# Side-chain replacements in a nanobody against a Marinomonas cold-shock domain protein

The target was a cold-shock DNA-binding domain protein from Marinomonas, of a family known for binding single-stranded nucleic acids. The binder was a nanobody (VHH).

Target sequence: MQRLTGNVKWFNDAKGIGFIKREADTDVFVHYKSISCTGHKTLKKGQSVSFVLTKTDFGLQAMDVQVENSVTQPAHKDINEQAVGH

Starting nanobody sequence: QVQLQESGGGLVQAGGSLRLSCAASGFIYKFDLMGWYRQAPGKEREFVAWILRSGDADYADSVKGRFTISRDNAKNTVYLQMNSLKPEDTAVYYCARTIFTPEGDYDYWGQGTQVTVSS

Predicted structure:
Amino acid sequence: MQRLTGNVKWFNDAKGIGFIKREADTDVFVHYKSISCTGHKTLKKGQSVSFVLTKTDFGLQAMDVQVENSVTQPAHKDINEQAVGH
Amino acid sequence: QVQLQESGGGLVQAGGSLRLSCAASGFIYKFDLMGWYRQAPGKEREFVAWILRSGDADYADSVKGRFTISRDNAKNTVYLQMNSLKPEDTAVYYCARTIFTPEGDYDYWGQGTQVTVSS
Repeated sequence: MQRLTGNVKWFNDAKGIGFIKREADTDVFVHYKSISCTGHKTLKKGQSVSFVLTKTDFGLQAMDVQVENSVTQPAHKDINEQAVGH
Repeated sequence: QVQLQESGGGLVQAGGSLRLSCAASGFIYKFDLMGWYRQAPGKEREFVAWILRSGDADYADSVKGRFTISRDNAKNTVYLQMNSLKPEDTAVYYCARTIFTPEGDYDYWGQGTQVTVSS
């Protein structure tokens, strides 16, 4: 299915839930079980991700979420350790 | 405004079963997590189980295999089926709802229902 890209808008690690923002498009809900990585399934604000967009009865949801290799963010005063992990 | 009303608590013998219910008032929200926490006297409130509208659920290790969470999205109601109850399950059980929006998450709590498991 079609893969889209976006950036993590926020992610609550304790509940494993957050949102991915897309350029000029609707924000997309993400649940930790849909993150495709080994180890701790989490995301950090600002990370570039790819995902499969799924329409549910309750809105748009990201599936098969993968953190992308080529994430560049401008350095702007010290960002806390989680935000620097982009 | 979101209000949570628990029911179904009570006194039960060890090995018995109870079913808790929690109805949320207000509008159905796109992305919410409904679930249960519990607090025994002198202890901190602890997570029991959560469920998303999709049916995805998570449980505390101490209740896995004995408790089952479910929800009726049309009634905006969550249920906790508690089987094989033990005295250590004695607590006030709080319904909780977290609403997830693009701007952040927001927590709401019920008033609690007492569950007492006697040996």

The site on the target comprised strand residues K9, W10, N12, I17, F19, F29, H31 and G59 to Q61, helical residues Y32 and K33, and loop residues A14, K15, D27 and F58. Numbering is sequential along each chain and follows no antibody scheme.

All structures and binding outcomes were computed, not measured. In each round, replacements were made in the parent sequence, meaning the best design up to that point.

## 1. P to W at position 102

Introducing P to W at position 102 sharply lowered the predicted affinity. This CDR3 proline had rested against target F19 and D27 and made backbone hydrogen bonds to target K9 and W10. The variant could not be placed reliably on the target, perhaps because the bulky indole did not fit where the compact ring had sat. The parent sequence was kept.

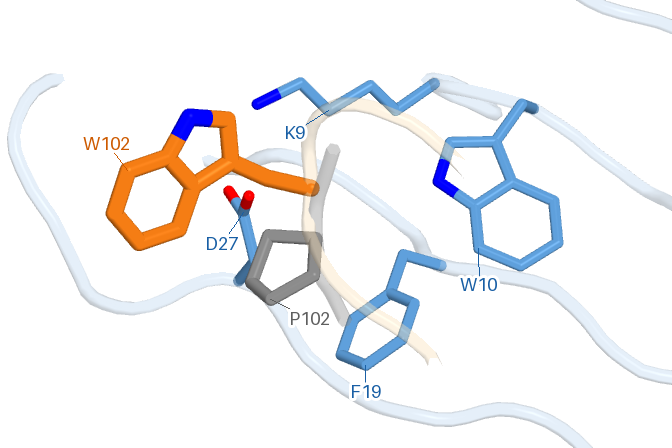
P to W at position 102, with the old side chain in gray, the new one in orange and target K9, W10, F19 and D27 in blue. These views use one predicted model apiece and draw its polar contacts as dashes; the text follows the consensus of the predictions, so the two can differ.

## 2. T to I at position 101 and D to Y at position 105

With T to I at position 101 and D to Y at position 105, both in CDR3, the computed affinity rose. Position 101 kept its backbone hydrogen bond to target W10. Y105 preserved the aspartate's hydrogen bond to target N12 and traded a salt bridge with target K15 for packing against W10, N12 and K15.

Elsewhere, binder L52 gained contact with target F29, and binder F100 exchanged target K15 for F19. Binder F31 and W50 lost contact with target G59 and K15, respectively. Broader packing at position 105 may have helped, but neither replacement was tested alone. Both were carried forward.

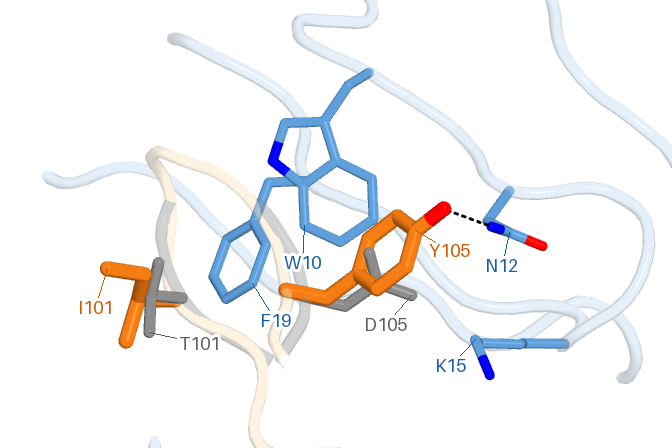
T to I at position 101 and D to Y at position 105, with target W10, N12, K15 and F19.

## 3. D to M at position 58

In the calculations, D to M at position 58 appeared to compromise binding. The CDR2 aspartate had both packed against and hydrogen-bonded to target Y32, whereas methionine kept only the packing. The polar interaction therefore seemed to matter, and D58 stayed.

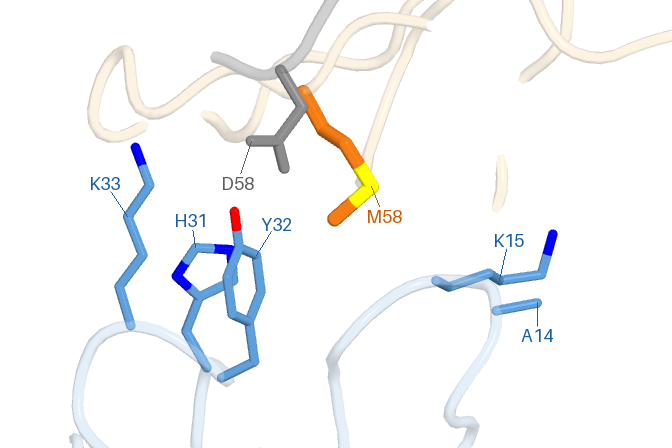
D to M at position 58, with target A14, K15, H31, Y32 and K33.

## 4. F to I at position 100

With F to I at position 100, the variant was predicted to outperform the parent sequence. Both CDR3 side chains lay against target W10, I17, F19 and F29, and binder F31 now regained contact with target G59. A branched aliphatic group may have fitted this largely aromatic patch better than another ring, although the unchanged partners left the reason open. The variant became the parent sequence.

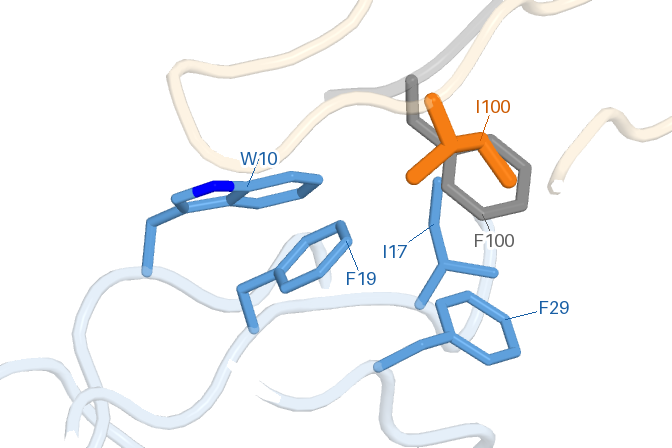
F to I at position 100, with target W10, I17, F19 and F29.

## 5. T to S at position 98

With T to S at position 98, the modelled complex seemed more loosely bound. Either CDR3 residue hydrogen-bonded to and packed against target K15, so the contacts did not explain the difference. Threonine, whose extra methyl group may steady the loop, was retained.

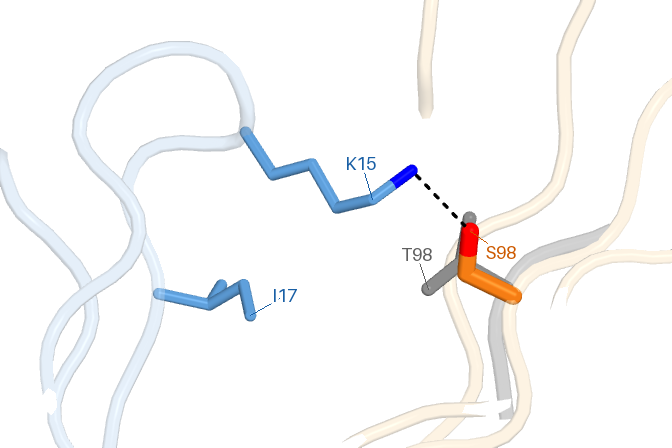
T to S at position 98, with target K15 and I17.

## 6. D to S at position 107

Introducing D to S at position 107 greatly reduced the expected affinity. The CDR3 aspartate had formed a salt bridge with target K15, which the short, neutral serine only grazed. The nanobody also shifted on the target, and its L33 lost contact with target I17. The charge pair probably helped to anchor the binder, and the replacement was dropped.

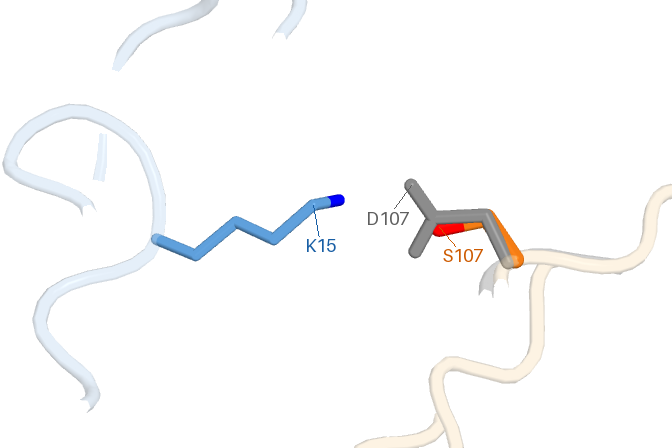
D to S at position 107 near target K15, with the old binder laid onto the new pose.

## 7. Y to N at position 105

With Y to N at position 105, the predicted affinity increased. Asparagine kept the hydrogen bond to target N12 and the packing on W10 and N12, but touched target I17 in place of K15. Binder L33 picked up contact with target K15. A large ring thus seemed unnecessary where a compact amide could supply both packing and a hydrogen bond. N105 entered the parent sequence.

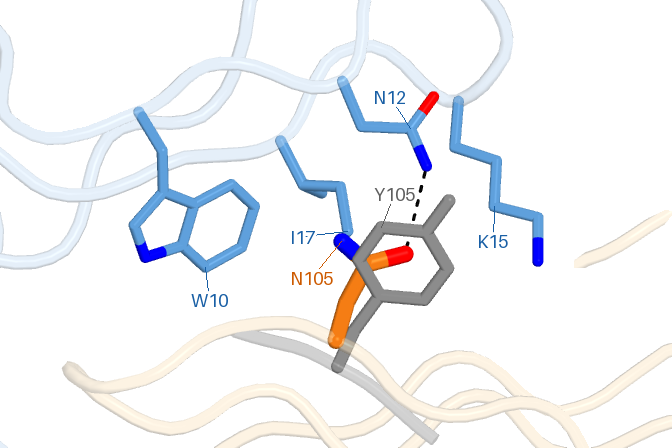
Y to N at position 105, with target W10, N12, K15 and I17.

## 8. R to K at position 53 and G to S at position 104

As modelled, R to K at position 53 with G to S at position 104 appeared to impair binding severely. R53 in CDR2 had leaned on target F58, and G104 in CDR3 had just brushed target W10. No dependable binding geometry emerged for the variant. Losing either the flat guanidinium group or glycine's backbone freedom could have been responsible, and neither replacement was kept.

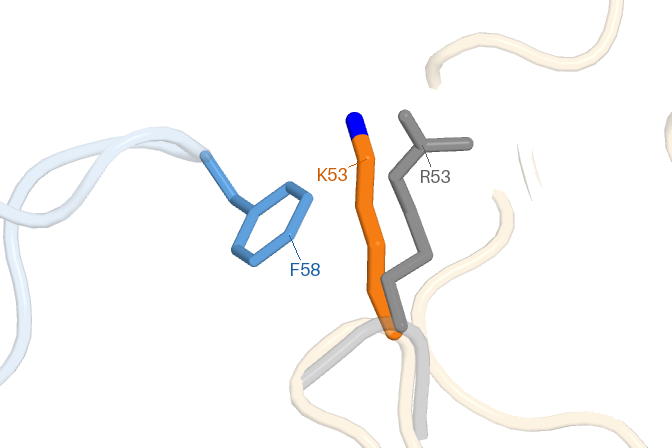
R to K at position 53 near target F58, with the variant laid onto the earlier design's pose.

## 9. D to S at position 56

After D to S at position 56, the parent sequence remained the better predicted binder and was retained. The CDR2 aspartate had hardly reached target H31 and K33, while serine formed a hydrogen bond to K33. That bond may have been worth less than the longer-range attraction between a carboxylate and the lysine.

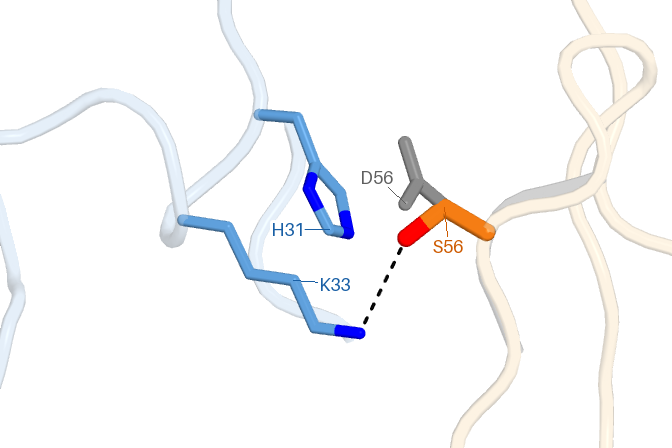
D to S at position 56, with target H31 and K33.

## 10. D to F at position 107

With D to F at position 107, the computed complex seemed far more loosely bound. Phenylalanine could not reproduce the salt bridge to target K15, and the variant's placement was uncertain. Since a small polar residue and a large nonpolar one both fared poorly here, the missing negative charge was the likely common cause. D107 stayed.

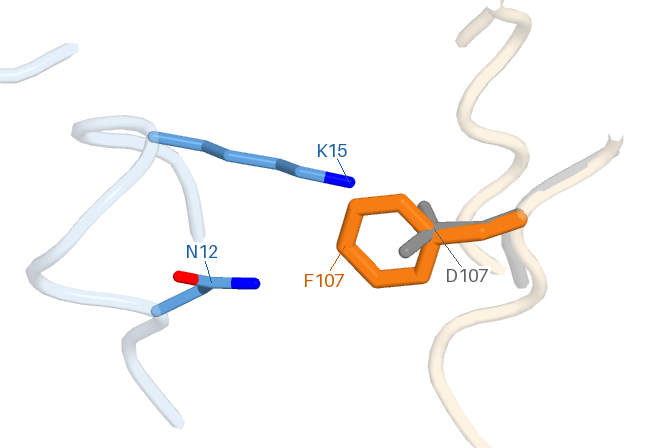
D to F at position 107 near target N12 and K15, with the variant laid onto the earlier design's pose.

## 11. K to H at position 30 and G to F at position 104

Introducing K to H at position 30 and G to F at position 104 lowered the predicted affinity steeply. K30 in CDR1 had packed against target F58, which histidine scarcely touched. F104, like glycine, only skimmed target W10, while binder F31 gained contact with target L60. Thinner packing on target F58 or strain in CDR3 could explain the result, and the pair was discarded.

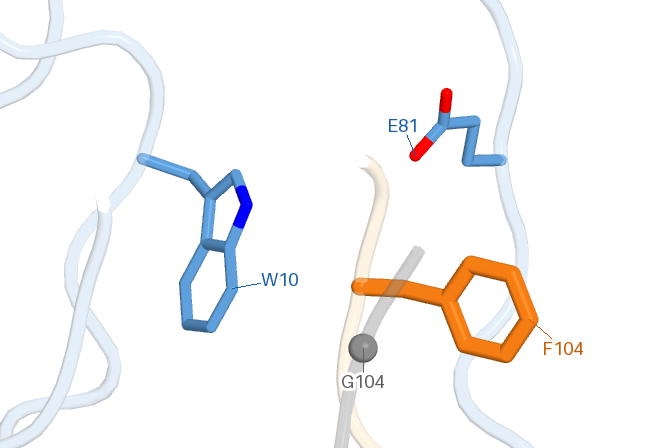
G to F at position 104, with target W10 and E81.

## 12. R to Q at position 53 and D to G at position 58

With R to Q at position 53 and D to G at position 58, the modelled affinity fell sharply. R53 had packed against target F58. D58, in this parent sequence, had a salt bridge to target K33 besides its hydrogen bond and packing with Y32. Neither new residue held a consistent contact, so both CDR2 losses may have contributed. The parent sequence was unchanged.

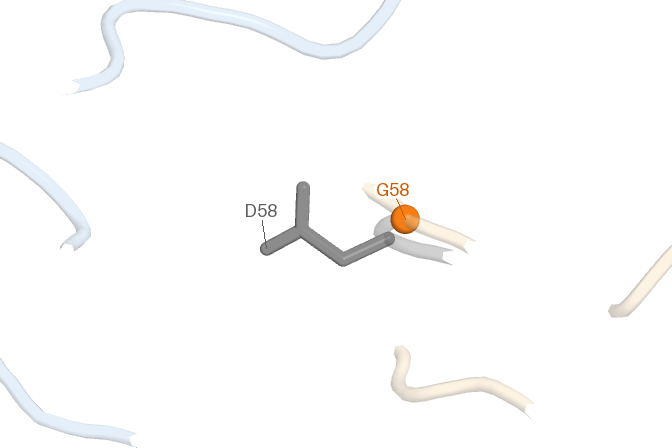
D to G at position 58, with the old binder laid onto the new pose and no target residue close enough to be drawn.

## 13. L to V at position 33

In the predictions, L to V at position 33 appeared to weaken binding greatly. The CDR1 leucine had lain against target K15 and I17, whereas valine made only marginal contact with I17. Binder T98 also lost its hydrogen bond to target K15. Valine, one carbon shorter, probably lacked the necessary reach, and leucine was kept.

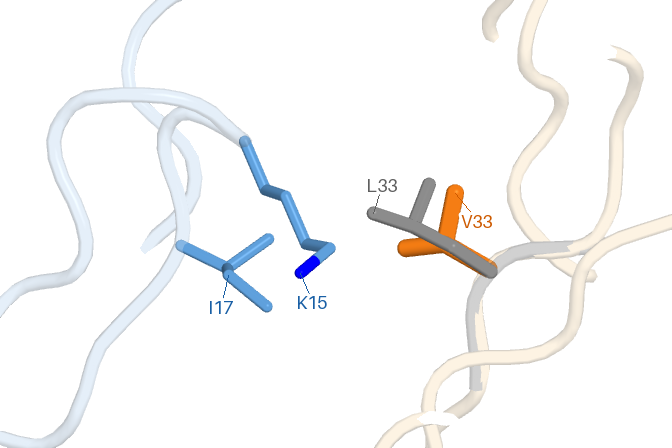
L to V at position 33, with target K15 and I17.

## 14. L to K at position 52

After L to K at position 52, the parent sequence was predicted to be much the better binder and was retained. The CDR2 leucine had packed against target H31, and the lysine variant yielded no trustworthy arrangement. A positive charge may have been costly to bury there, particularly with target K33 nearby.

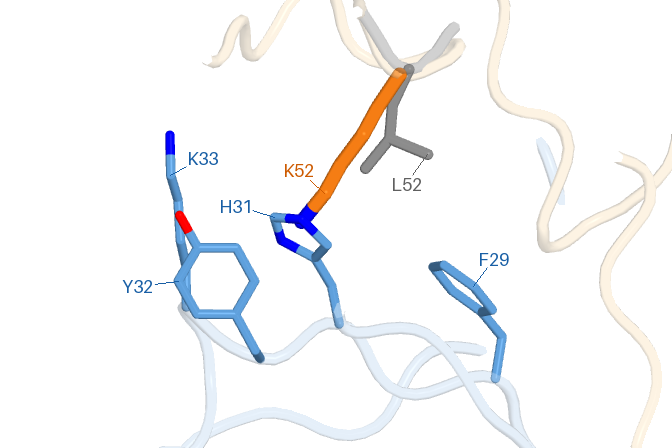
L to K at position 52 near target F29, H31, Y32 and K33, with the variant laid onto the earlier design's pose.

## 15. P to D at position 102

With P to D at position 102, the modelled complex seemed much more loosely bound, and its geometry was unresolved. Aspartate would have brought a negative charge toward target F19 and the acidic D27. Like tryptophan, it also lacked the backbone constraint that may have aligned the hydrogen bonds to target K9 and W10. Proline stayed.

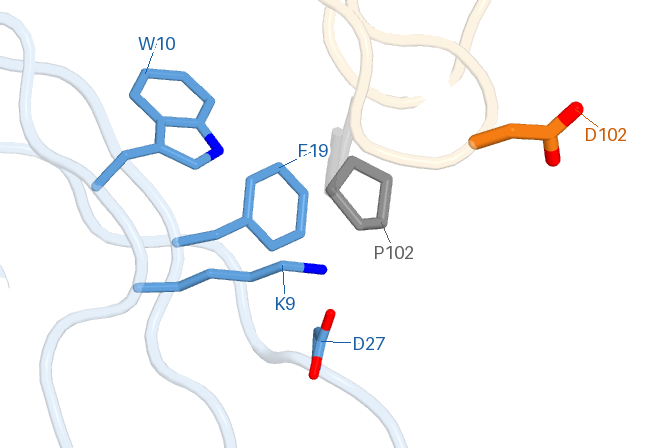
P to D at position 102 near target K9, W10, F19 and D27, with the variant laid onto the earlier design's pose.

## 16. R to S at position 53 and P to L at position 102

Introducing R to S at position 53 and P to L at position 102 greatly lowered the computed affinity. S53 still touched target F58, and L102 reproduced proline's backbone hydrogen bonds to target K9 and W10 and its packing on F19 and D27. The contacts thus did not account for the loss, which could not be assigned to either replacement. Both were dropped.

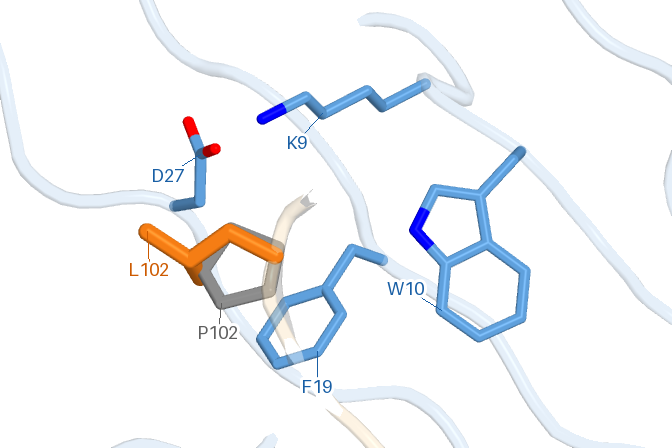
P to L at position 102, with target K9, W10, F19 and D27.

## 17. L to Q at position 33 and R to W at position 53

With L to Q at position 33 and R to W at position 53, the expected affinity fell steeply. Q33 exchanged leucine's packing on target K15 and I17 for a hydrogen bond to the K15 backbone. W53 reached target F29 as well as F58, while binder D58 stopped packing against target Y32. A cost from lost packing at position 33 would agree with round 13, though the tryptophan may also have contributed. Neither replacement was adopted.

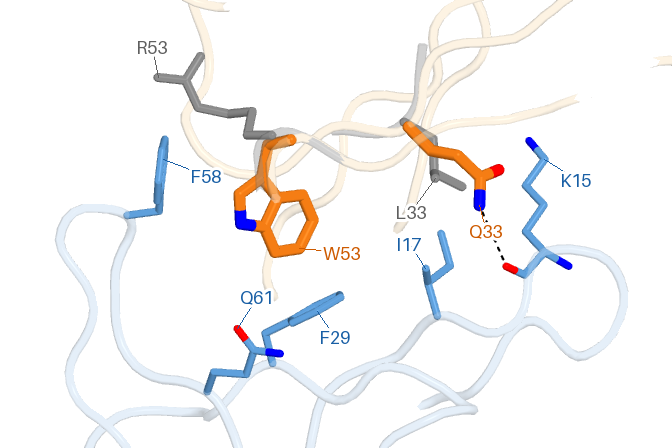
L to Q at position 33 and R to W at position 53, with target K15, I17, F29, F58 and Q61.

## Final design and preferences of the target

The best design was that of round 7, which was predicted to bind far better than the start and had a confidently modelled interface. Its net changes all lay in CDR3: F to I at position 100, T to I at position 101 and D to N at position 105.

Final nanobody sequence: QVQLQESGGGLVQAGGSLRLSCAASGFIYKFDLMGWYRQAPGKEREFVAWILRSGDADYADSVKGRFTISRDNAKNTVYLQMNSLKPEDTAVYYCARTIIIPEGNYDYWGQGTQVTVSS

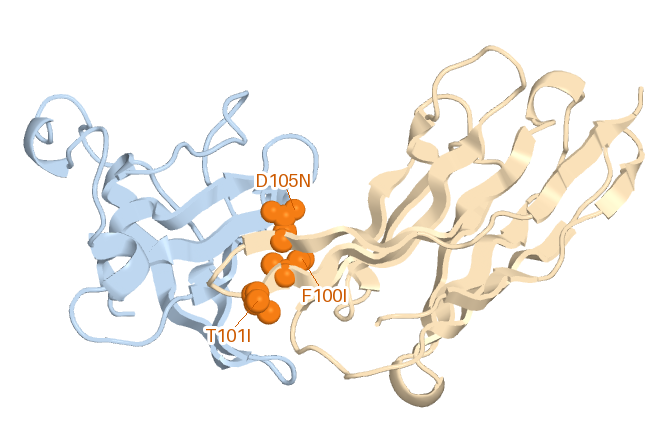
The whole final complex, with the target in pale blue, the binder in pale orange and the side chains that differ from the start as orange spheres.

The predictions favored compact CDR3 side chains over the target's aromatic face: isoleucine at binder position 100 against target W10, I17, F19 and F29, proline at 102 with its backbone bonded to target K9 and W10, and asparagine at 105 bonded to target N12. Isoleucine at 101 was compatible, though its own contribution was never isolated.

Around this core, they favored aspartates at binder positions 107 and 58, paired with target K15 and with target Y32 and K33, respectively, and aspartate over serine at 56. Binder L33 and T98 added packing on target K15, binder L52 covered target H31, and the long chains of binder K30 and R53 lay against target F58, although those last two were only replaced alongside other positions. The binder's aromatic F31 and W50 and the backbone of A57 also made contact but were not varied.

The predictions argued against removing these negative charges, shortening the side chains at binder positions 33 or 98, placing lysine at 52 or replacing P102. Less certainly, they also disfavored adding a side chain at G104.